# A minibinder for a plasmid activator from Pseudonocardiales

The binder covers a largely nonpolar surface formed by the target's N-terminal loop, a short helix and several strands, with charged side chains around the edge. The target is a plasmid replication, integration and excision activator from Pseudonocardiales, and the binder is a 75-residue chain with two helices joined by a loop.

Target sequence: MPIIPTRFAAEFGEVFPFGAFVLGVEPSIEFQSDPAAPKRQERDRETNELVWVVRALDANEEAARFGAEFKVKVAAPQQPVPPPKIQGFPYAPVEFEGLTITPYANNRGRIAHSFRAKGLKAPGGSKASRSANSEQKSAA

Starting binder: MDRERFRRYAKALKKSLETIEELLRMFARYSEEDPDDPDDPSFFSSVNRFVFRKLVQRYAEYKELLEELLKRLKR

Predicted starting complex, target first:
């Protein structure tokens, strides 16, 4: 029986107009009922790539009152590398490429969101700058 | 065989419409809850506004598609 998921492609700047920061990157570990079993990293069912969890913080001050942390799953053959950190600040600013959002009802009967992305990049189109004379908003 | 494939697809669309309706009803209930509750994201967040708009659009699209499939099944 096919289920048609309700997944939305999203422009990062529309959904996160104040941007986001990376808190950490870790492998996405499959659930296992047997605690003695070896841990296995999740693989994307369509691409068979390893799945990573990027912990992120919404830069919107209004979101801070609600614990602004969210998680984004990324399928990639290697662990994604966050953009450089801002000088004097503990977190790296980030944008998510190919962002998708799947809303769902959580077990408390409230709306939650599952985030997926194809990759990470520095804000302001750093990959388009080619490092010639362009200014970086973040410092490595 | 085409008819059976259409029936399965129509059933999947009906389930998706039910899910969208449930999510939309949850947004309607937000006005009755404290929007500053740390465990209950407010309707005014940019994520929730985006998702609400997209759910309304997707509901209309799926309803139209389901109506087309049901017309084909009547033949």
């Amino acid at each position: 029986m096919p289920i048609i998921p309700t997944r939305f492609a999203a422009e990062f700047g529309e959904v996160f107009p104040f941007g986001a920061f990376v808190l950490g990157v870790e492998p996405s570990i499959e659930f296992q009922s047997d605690p003695a079993a070896p841990k296995r990293q999740e693989r994307d069912r369509e691409t068979n790539e390893l799945v990573w969890v990027v912990r992120a913080l919404d830069a919107n001050e209004e979101a801070a009152r609600f614990g602004a942390e969210f998680k984004v799953k990324v399928a990639a053959p290697q662990q994604p590398v966050p953009p450089p950190k801002i000088q004097g600040f503990p977190y790296a600013p980030v944008e998510f490429e190919g962002l998708t959002i799947t809303p769902y009802a959580n077990n408390r009967g409230r709306i939650a969101h599952s985030f997926r992305a194809k990759g990470l990049k520095a804000p302001g189109g750093s990959k388009a700058s080619r490092s010639a004379n362009s200014e970086q908003k973040s410092a490595a | 065989m085409d008819r059976e494939r259409f029936r399965r697809y129509a059933k999947a669309l009906k389930k998706s419409l039910e899910t969208i309706e449930e999510l939309l009803r949850m947004f309607a209930r937000y006005s009755e809850e404290d929007p500053d509750d740390p465990d209950d994201p407010s309707f005014f967040s940019s994520v929730n506004r985006f998702v609400f708009r997209k759910l309304v659009q997707r509901y209309a699209e799926y309803k139209e598609l389901l109506e087309e499939l049901l017309k084909r099944l009547k033949r």

All structures and changes in binding here are computed by a model, and none is measured. Each mutant is made from the reference, the best binder so far, and compared with it.

## Helix 2 and the target's Phe8

What does K54Q do in the binder's helix 2?

Result: Predicted affinity is about the same. Glutamine rests against the target's Phe8 as lysine does, suggesting that this contact needs no positive charge. The reference stays.

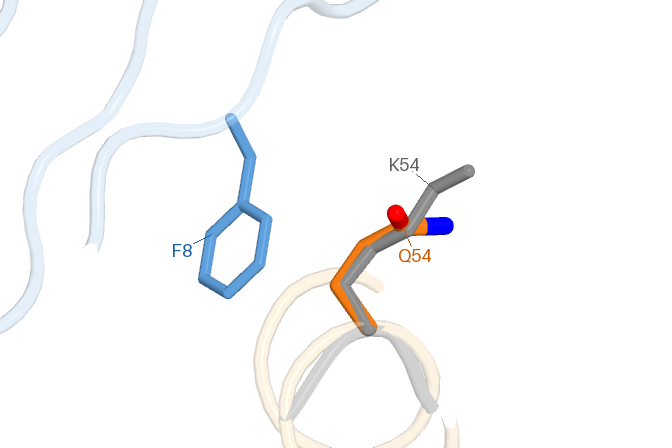
K54Q beside the target's Phe8, with the old side chain gray, the new one orange and target residues blue. The close-ups each come from a single predicted structure, whose polar contacts are dashed; only those that persist from model to model count as bonds in the text.

How do I20T, N48Q and K54R fare together?

Result: The mutant has lower predicted affinity and is set aside. Binder position 20 still only grazes the target's Thr6, and Arg54 keeps the contact with the target's Phe8. The longer Gln48 loses the hydrogen bond that asparagine makes to the target's His113, a possible cause that is not tested alone.

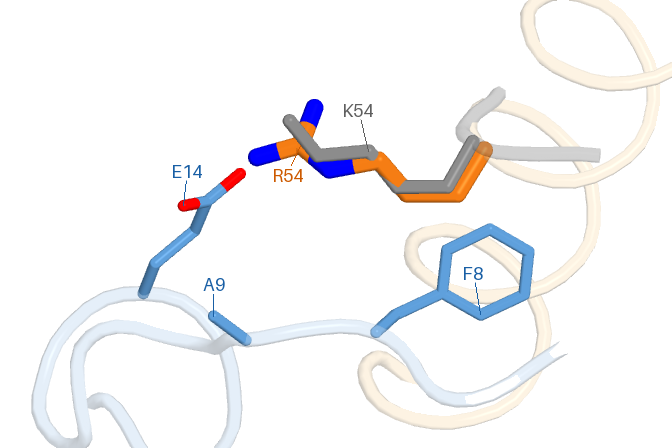
K54R with the target's Phe8, Ala9 and Glu14.

What follows from combining Y30E, F50W and K54Q?

Result: Predicted affinity hardly moves. The binder's Glu30 forms a salt bridge with the target's Arg110 and a hydrogen bond to the backbone of Ile111. Binder Trp50 fills phenylalanine's place and adds a hydrogen bond to the target's Glu14, while Gln54 stays on target Phe8. The binder's Arg53 loses its salt bridge to Glu14, however, so gains and losses may cancel. Nothing is carried forward.

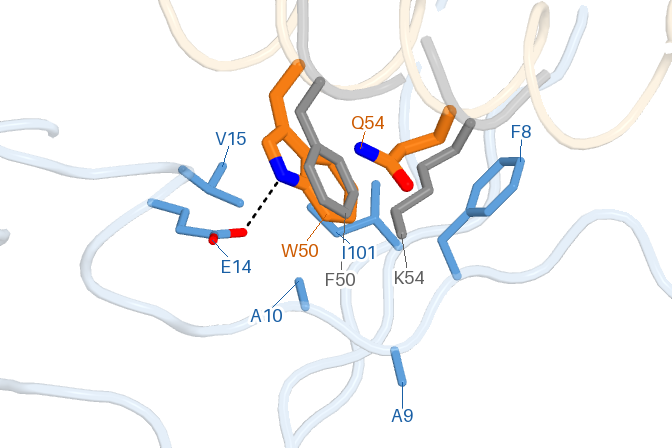
F50W and K54Q near the target's Phe8, Ala10, Glu14, Val15 and Ile101.

And if F50W comes with D39I and L55A?

Result: Predicted affinity is lower, so the reference stands. The binder's Trp50 again bonds to the target's Glu14, but Ala55 scarcely reaches target Phe8, which leucine packs against. Ile39 in the binder's loop also gives up aspartate's faint contact with the target's Arg108 and Arg110. Either loss could contribute.

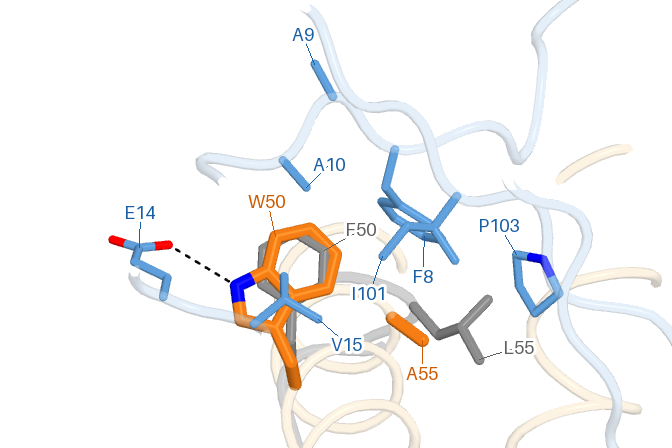
F50W and L55A with target residues including Phe8, Glu14, Val15 and Pro103.

## Both helices along the target's N-terminal loop

What do L13I, I20S and L23V do to helix 1?

Result: They give much lower predicted affinity and are dropped. The binder's Ile13 loses leucine's contact with the target's Ile4, and the shorter Val23 keeps target Pro103 and Tyr104 but misses Ala105. Binder Ser20, like isoleucine, only brushes the target's Thr6. Thinner nonpolar packing along the helix is a likely explanation.

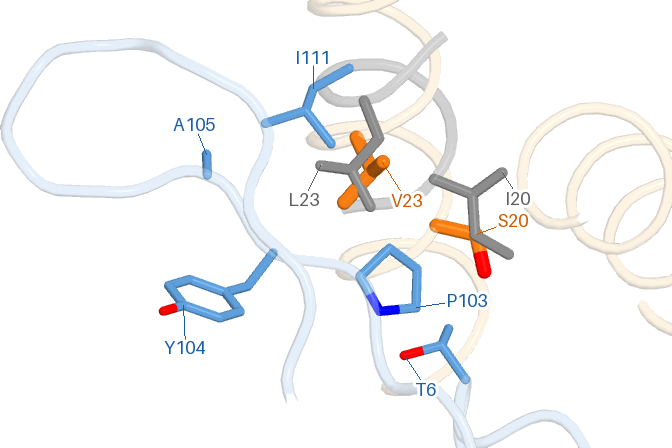
L23V and I20S near the target's Thr6, Pro103, Tyr104 and Ala105.

How does the binder respond to L13F, R29A and K54P?

Result: Predicted affinity is far lower, and the model cannot place this mutant reliably. In the reference, which stays, binder Leu13 and Lys54 lie against the target's Ile4 and Phe8, and Arg29 skims target Gly109. Proline lacks the backbone hydrogen that a helix needs and may disrupt helix 2, though the other replacements could share the blame.

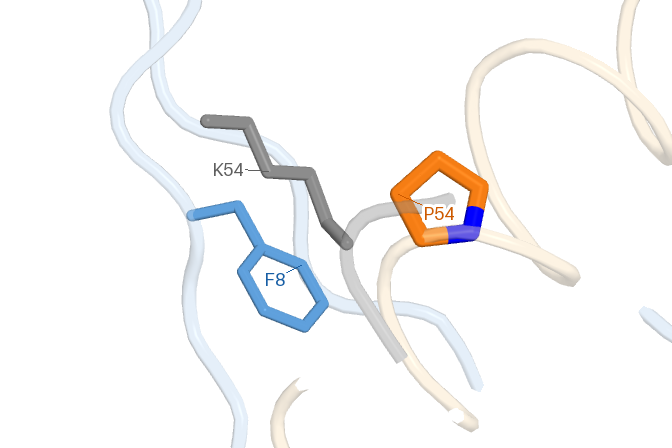
K54P beside the target's Phe8, with the mutant laid onto the reference pose.

What is the effect of R58W alone?

Result: This replacement makes predicted affinity much lower and is discarded. The binder's Arg58 packs against the target's Phe8, whereas the mutant has no dependable placement. A broad, rigid ring may not fit where a slender, flexible side chain does.

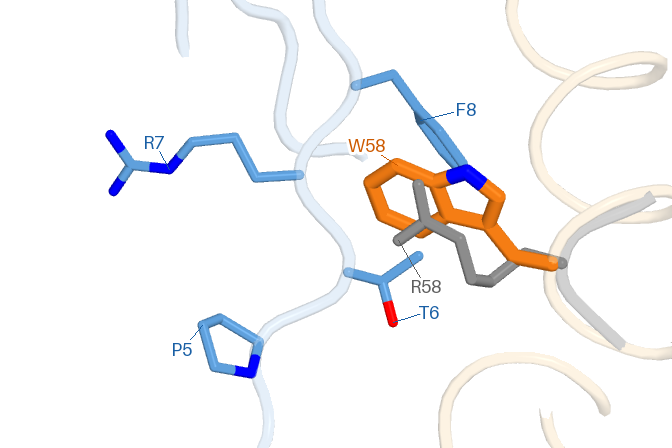
R58W overlaid on the reference pose, near the target's Pro5, Thr6, Arg7 and Phe8.

What about L23M, F50W and L55P?

Result: Again predicted affinity is far lower, with no trustworthy complex, and the reference remains. Binder Leu23 normally covers the target's Pro103 to Ala105, while Phe50 and Leu55 meet target Phe8. Since F50W is tolerated in an earlier mutant, a proline within helix 2 is the stronger suspect, but L23M cannot be cleared.

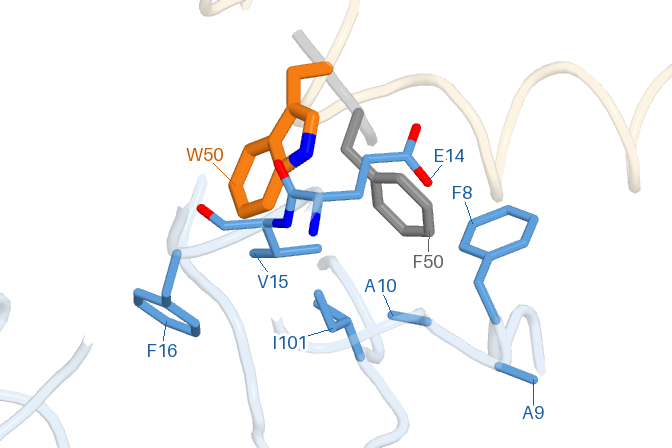
F50W superposed on the reference pose, among target residues including Phe8, Glu14, Val15 and Ile101.

## The binder's loop and the polar rim

What happens with P38G, D40E and L55V?

Result: Lower predicted affinity rules this mutant out. Glutamate at binder position 40 keeps the charge but loses the salt bridge to the target's Arg110, and Gly38 drops a light contact with target Phe66. The binder's Val55 still meets the target's Phe8, although Phe50 no longer does. A looser loop or altered helix packing could be responsible.

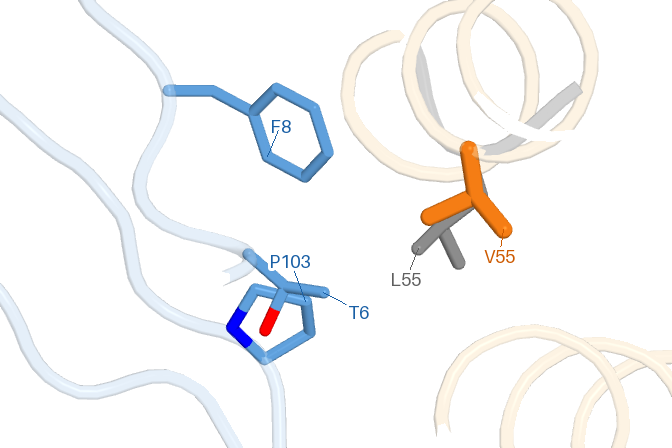
L55V with the target's Thr6, Phe8 and Pro103.

Does E33Q change anything?

Result: Predicted affinity is essentially unchanged, and the reference stays. Neither side chain at this helix 1 position makes lasting contact with the target, which probably explains why the charge is dispensable.

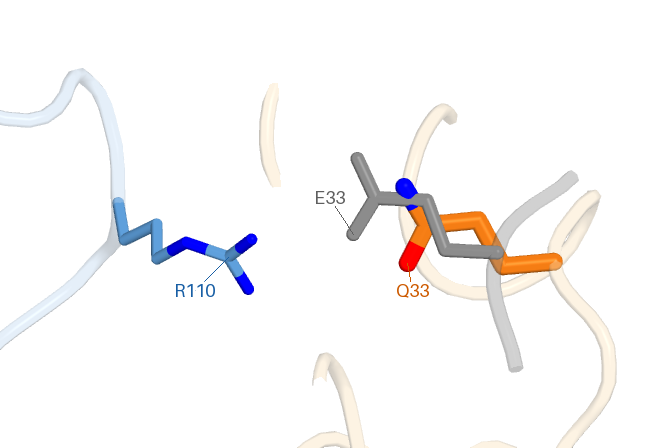
E33Q and the target's Arg110.

How does R53K compare?

Result: The mutant is level with the reference in predicted affinity and is not adopted. Lysine preserves the salt bridge from helix 2 to the target's Glu14, so either basic side chain appears to serve.

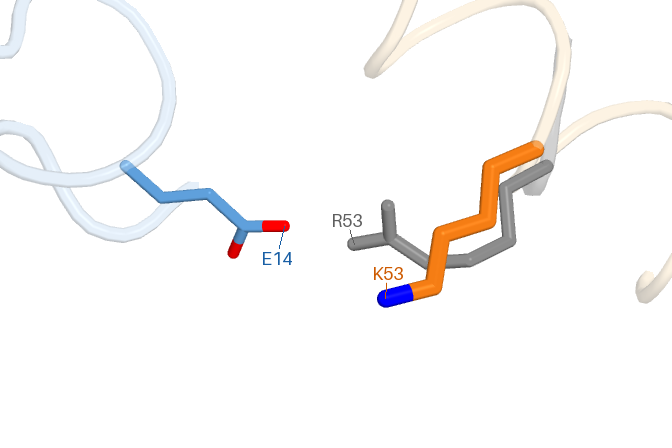
R53K facing the target's Glu14.

What does P38K do in the loop?

Result: There is no clear shift in predicted affinity, so proline stays. It only grazes the target's Phe66, and lysine makes no steady contact, leaving little to gain or lose.

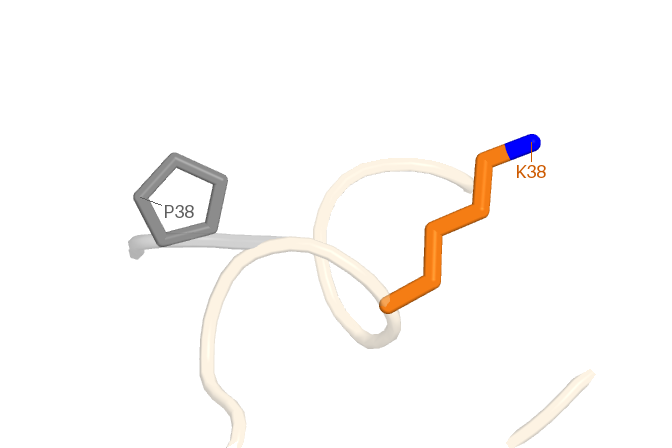
P38K with the old binder laid onto the new pose and no target residue close enough to draw.

## The target's strands and their surroundings

How do S16D, V51I and L55D fare?

Result: Predicted affinity is much lower, with no reliable binding position, and the mutant is rejected. In the reference, binder Ser16 lies near the target's Ile4, Val51 meets target Pro103 and His113, and Leu55 meets target Phe8. Aspartates beside these nonpolar groups would probably shed water without finding a charged partner, though no replacement is isolated.

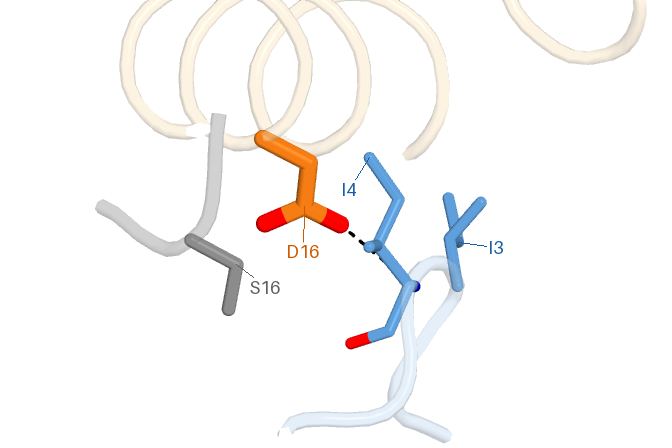
S16D near the target's Ile3 and Ile4.

What comes of M26I in helix 1?

Result: Predicted affinity is higher, and this mutant becomes the reference. Isoleucine touches the same target residues as methionine: Ala105, Gly109, Arg110 and Ile111. The contacts alone do not explain the gain, but a compact, less flexible side chain may fit this patch more snugly.

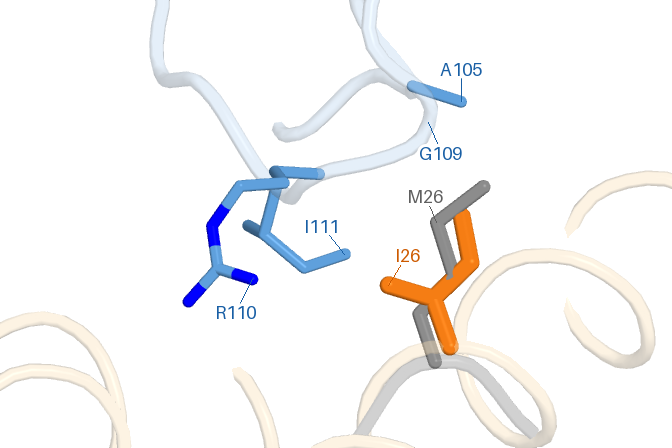
M26I against the target's Ala105, Gly109, Arg110 and Ile111.

What does S42D do on this background?

Result: It leaves predicted affinity about where it is and is not kept. The binder's Ser42 lightly touches the target's Arg110, but aspartate forms no steady contact despite its complementary charge.

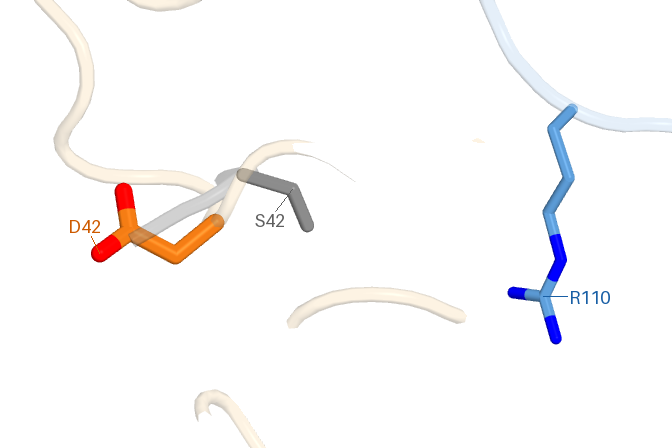
S42D and the target's Arg110.

What happens when K15G joins Y30E and F50W?

Result: Predicted affinity is similar, and the reference holds. Binder position 15 stays clear of the target. In this reference the binder's Tyr30 already packs against target Arg110 and Ile111 and bonds to the latter's backbone, and glutamate keeps these contacts while adding a salt bridge to Arg110. Binder Trp50 again gains a hydrogen bond to the target's Glu14 as Arg53 loses its salt bridge there, perhaps an even trade.

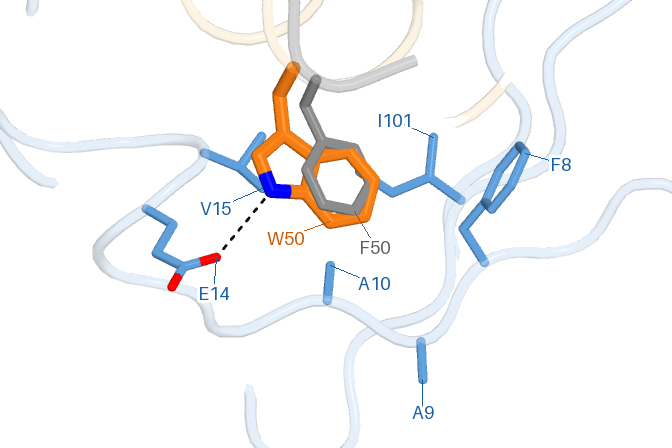
F50W among the target's Phe8, Ala10, Glu14, Val15 and Ile101.

How do R8A, F50L and R58N perform?

Result: This combination has lower predicted affinity and is passed over. The binder's Leu50 only skims the site that phenylalanine fills, between the target's Phe8, Ala10, Glu14, Val15 and Ile101. Binder Asn58 loses arginine's packing on target Phe8 and its hydrogen bond to the backbone of target Arg7. These losses seem to outweigh new contacts from binder Ala8 to target Pro2 and binder Asp40 to target Arg110.

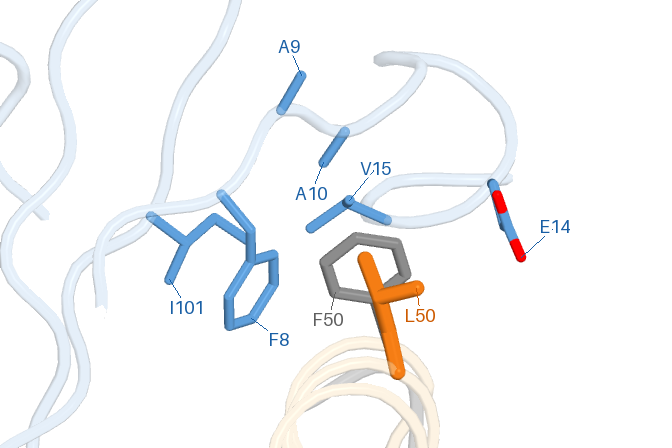
F50L with the target's Phe8, Ala10, Glu14, Val15 and Ile101.

What do F27Y, F43G and V47L bring?

Result: Predicted affinity is higher, and all three are carried forward. The binder's Leu47 keeps the target's Val15, His113 and Phe115 and reaches Ile101 in place of Phe16. Binder Tyr27 stays on target Ile111. Binder position 43 has no steady target contact, but glycine may let the loop resettle: its Asp37 and Asp39 now form salt bridges with the target's Arg110, and Pro38 packs against target Phe66. Meanwhile, binder Asn48 loses its bond to target His113, and Phe50 its packing on target Phe8. The gain cannot be assigned to any one replacement.

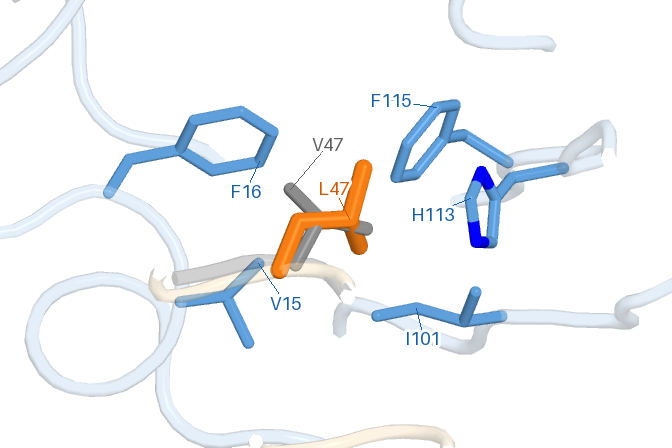
V47L among the target's Val15, Phe16, Ile101, His113 and Phe115.

## What the target asks of a binder

The best design overall carries M26I, F27Y, F43G and V47L. Its predicted affinity is higher than the starting binder's, and its interface is modelled with confidence.

Final binder: MDRERFRRYAKALKKSLETIEELLRIYARYSEEDPDDPDDPSGFSSLNRFVFRKLVQRYAEYKELLEELLKRLKR

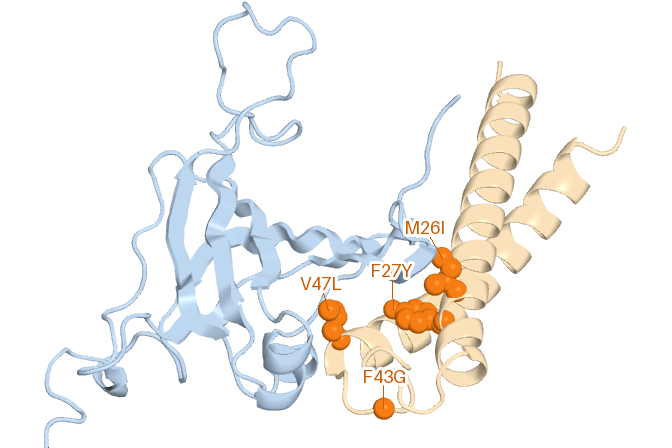
The final complex, with the target pale blue, the binder pale orange and side chains that differ from the start as orange spheres.

The predictions favor nonpolar packing along both binder helices. In helix 1, that means Leu13 on the target's Ile4, and Leu23, Ile26 and an aromatic residue at 27 on the target's surface from Pro103 to Ile111. Isoleucine at 26 is the only gain traced to a single replacement. In helix 2, they favor leucine at 47 and a large aromatic at 50 near the target's Val15 and Ile101, with Leu55 and Arg58 against target Phe8.

At the rim, the best design sets a basic residue at binder position 53 opposite the target's Glu14, and loop aspartates opposite target Arg110, although extra polar bonds do not guarantee higher predicted affinity. Binder positions 33, 38, 42 and 54 each tolerate a polar replacement.

The predictions argue against tryptophan at binder position 58. Less firmly, since these changes come in groups, they also discourage proline within helix 2, aspartate beside the target's Ile4 or Phe8, and smaller side chains at binder positions 23, 50 and 55.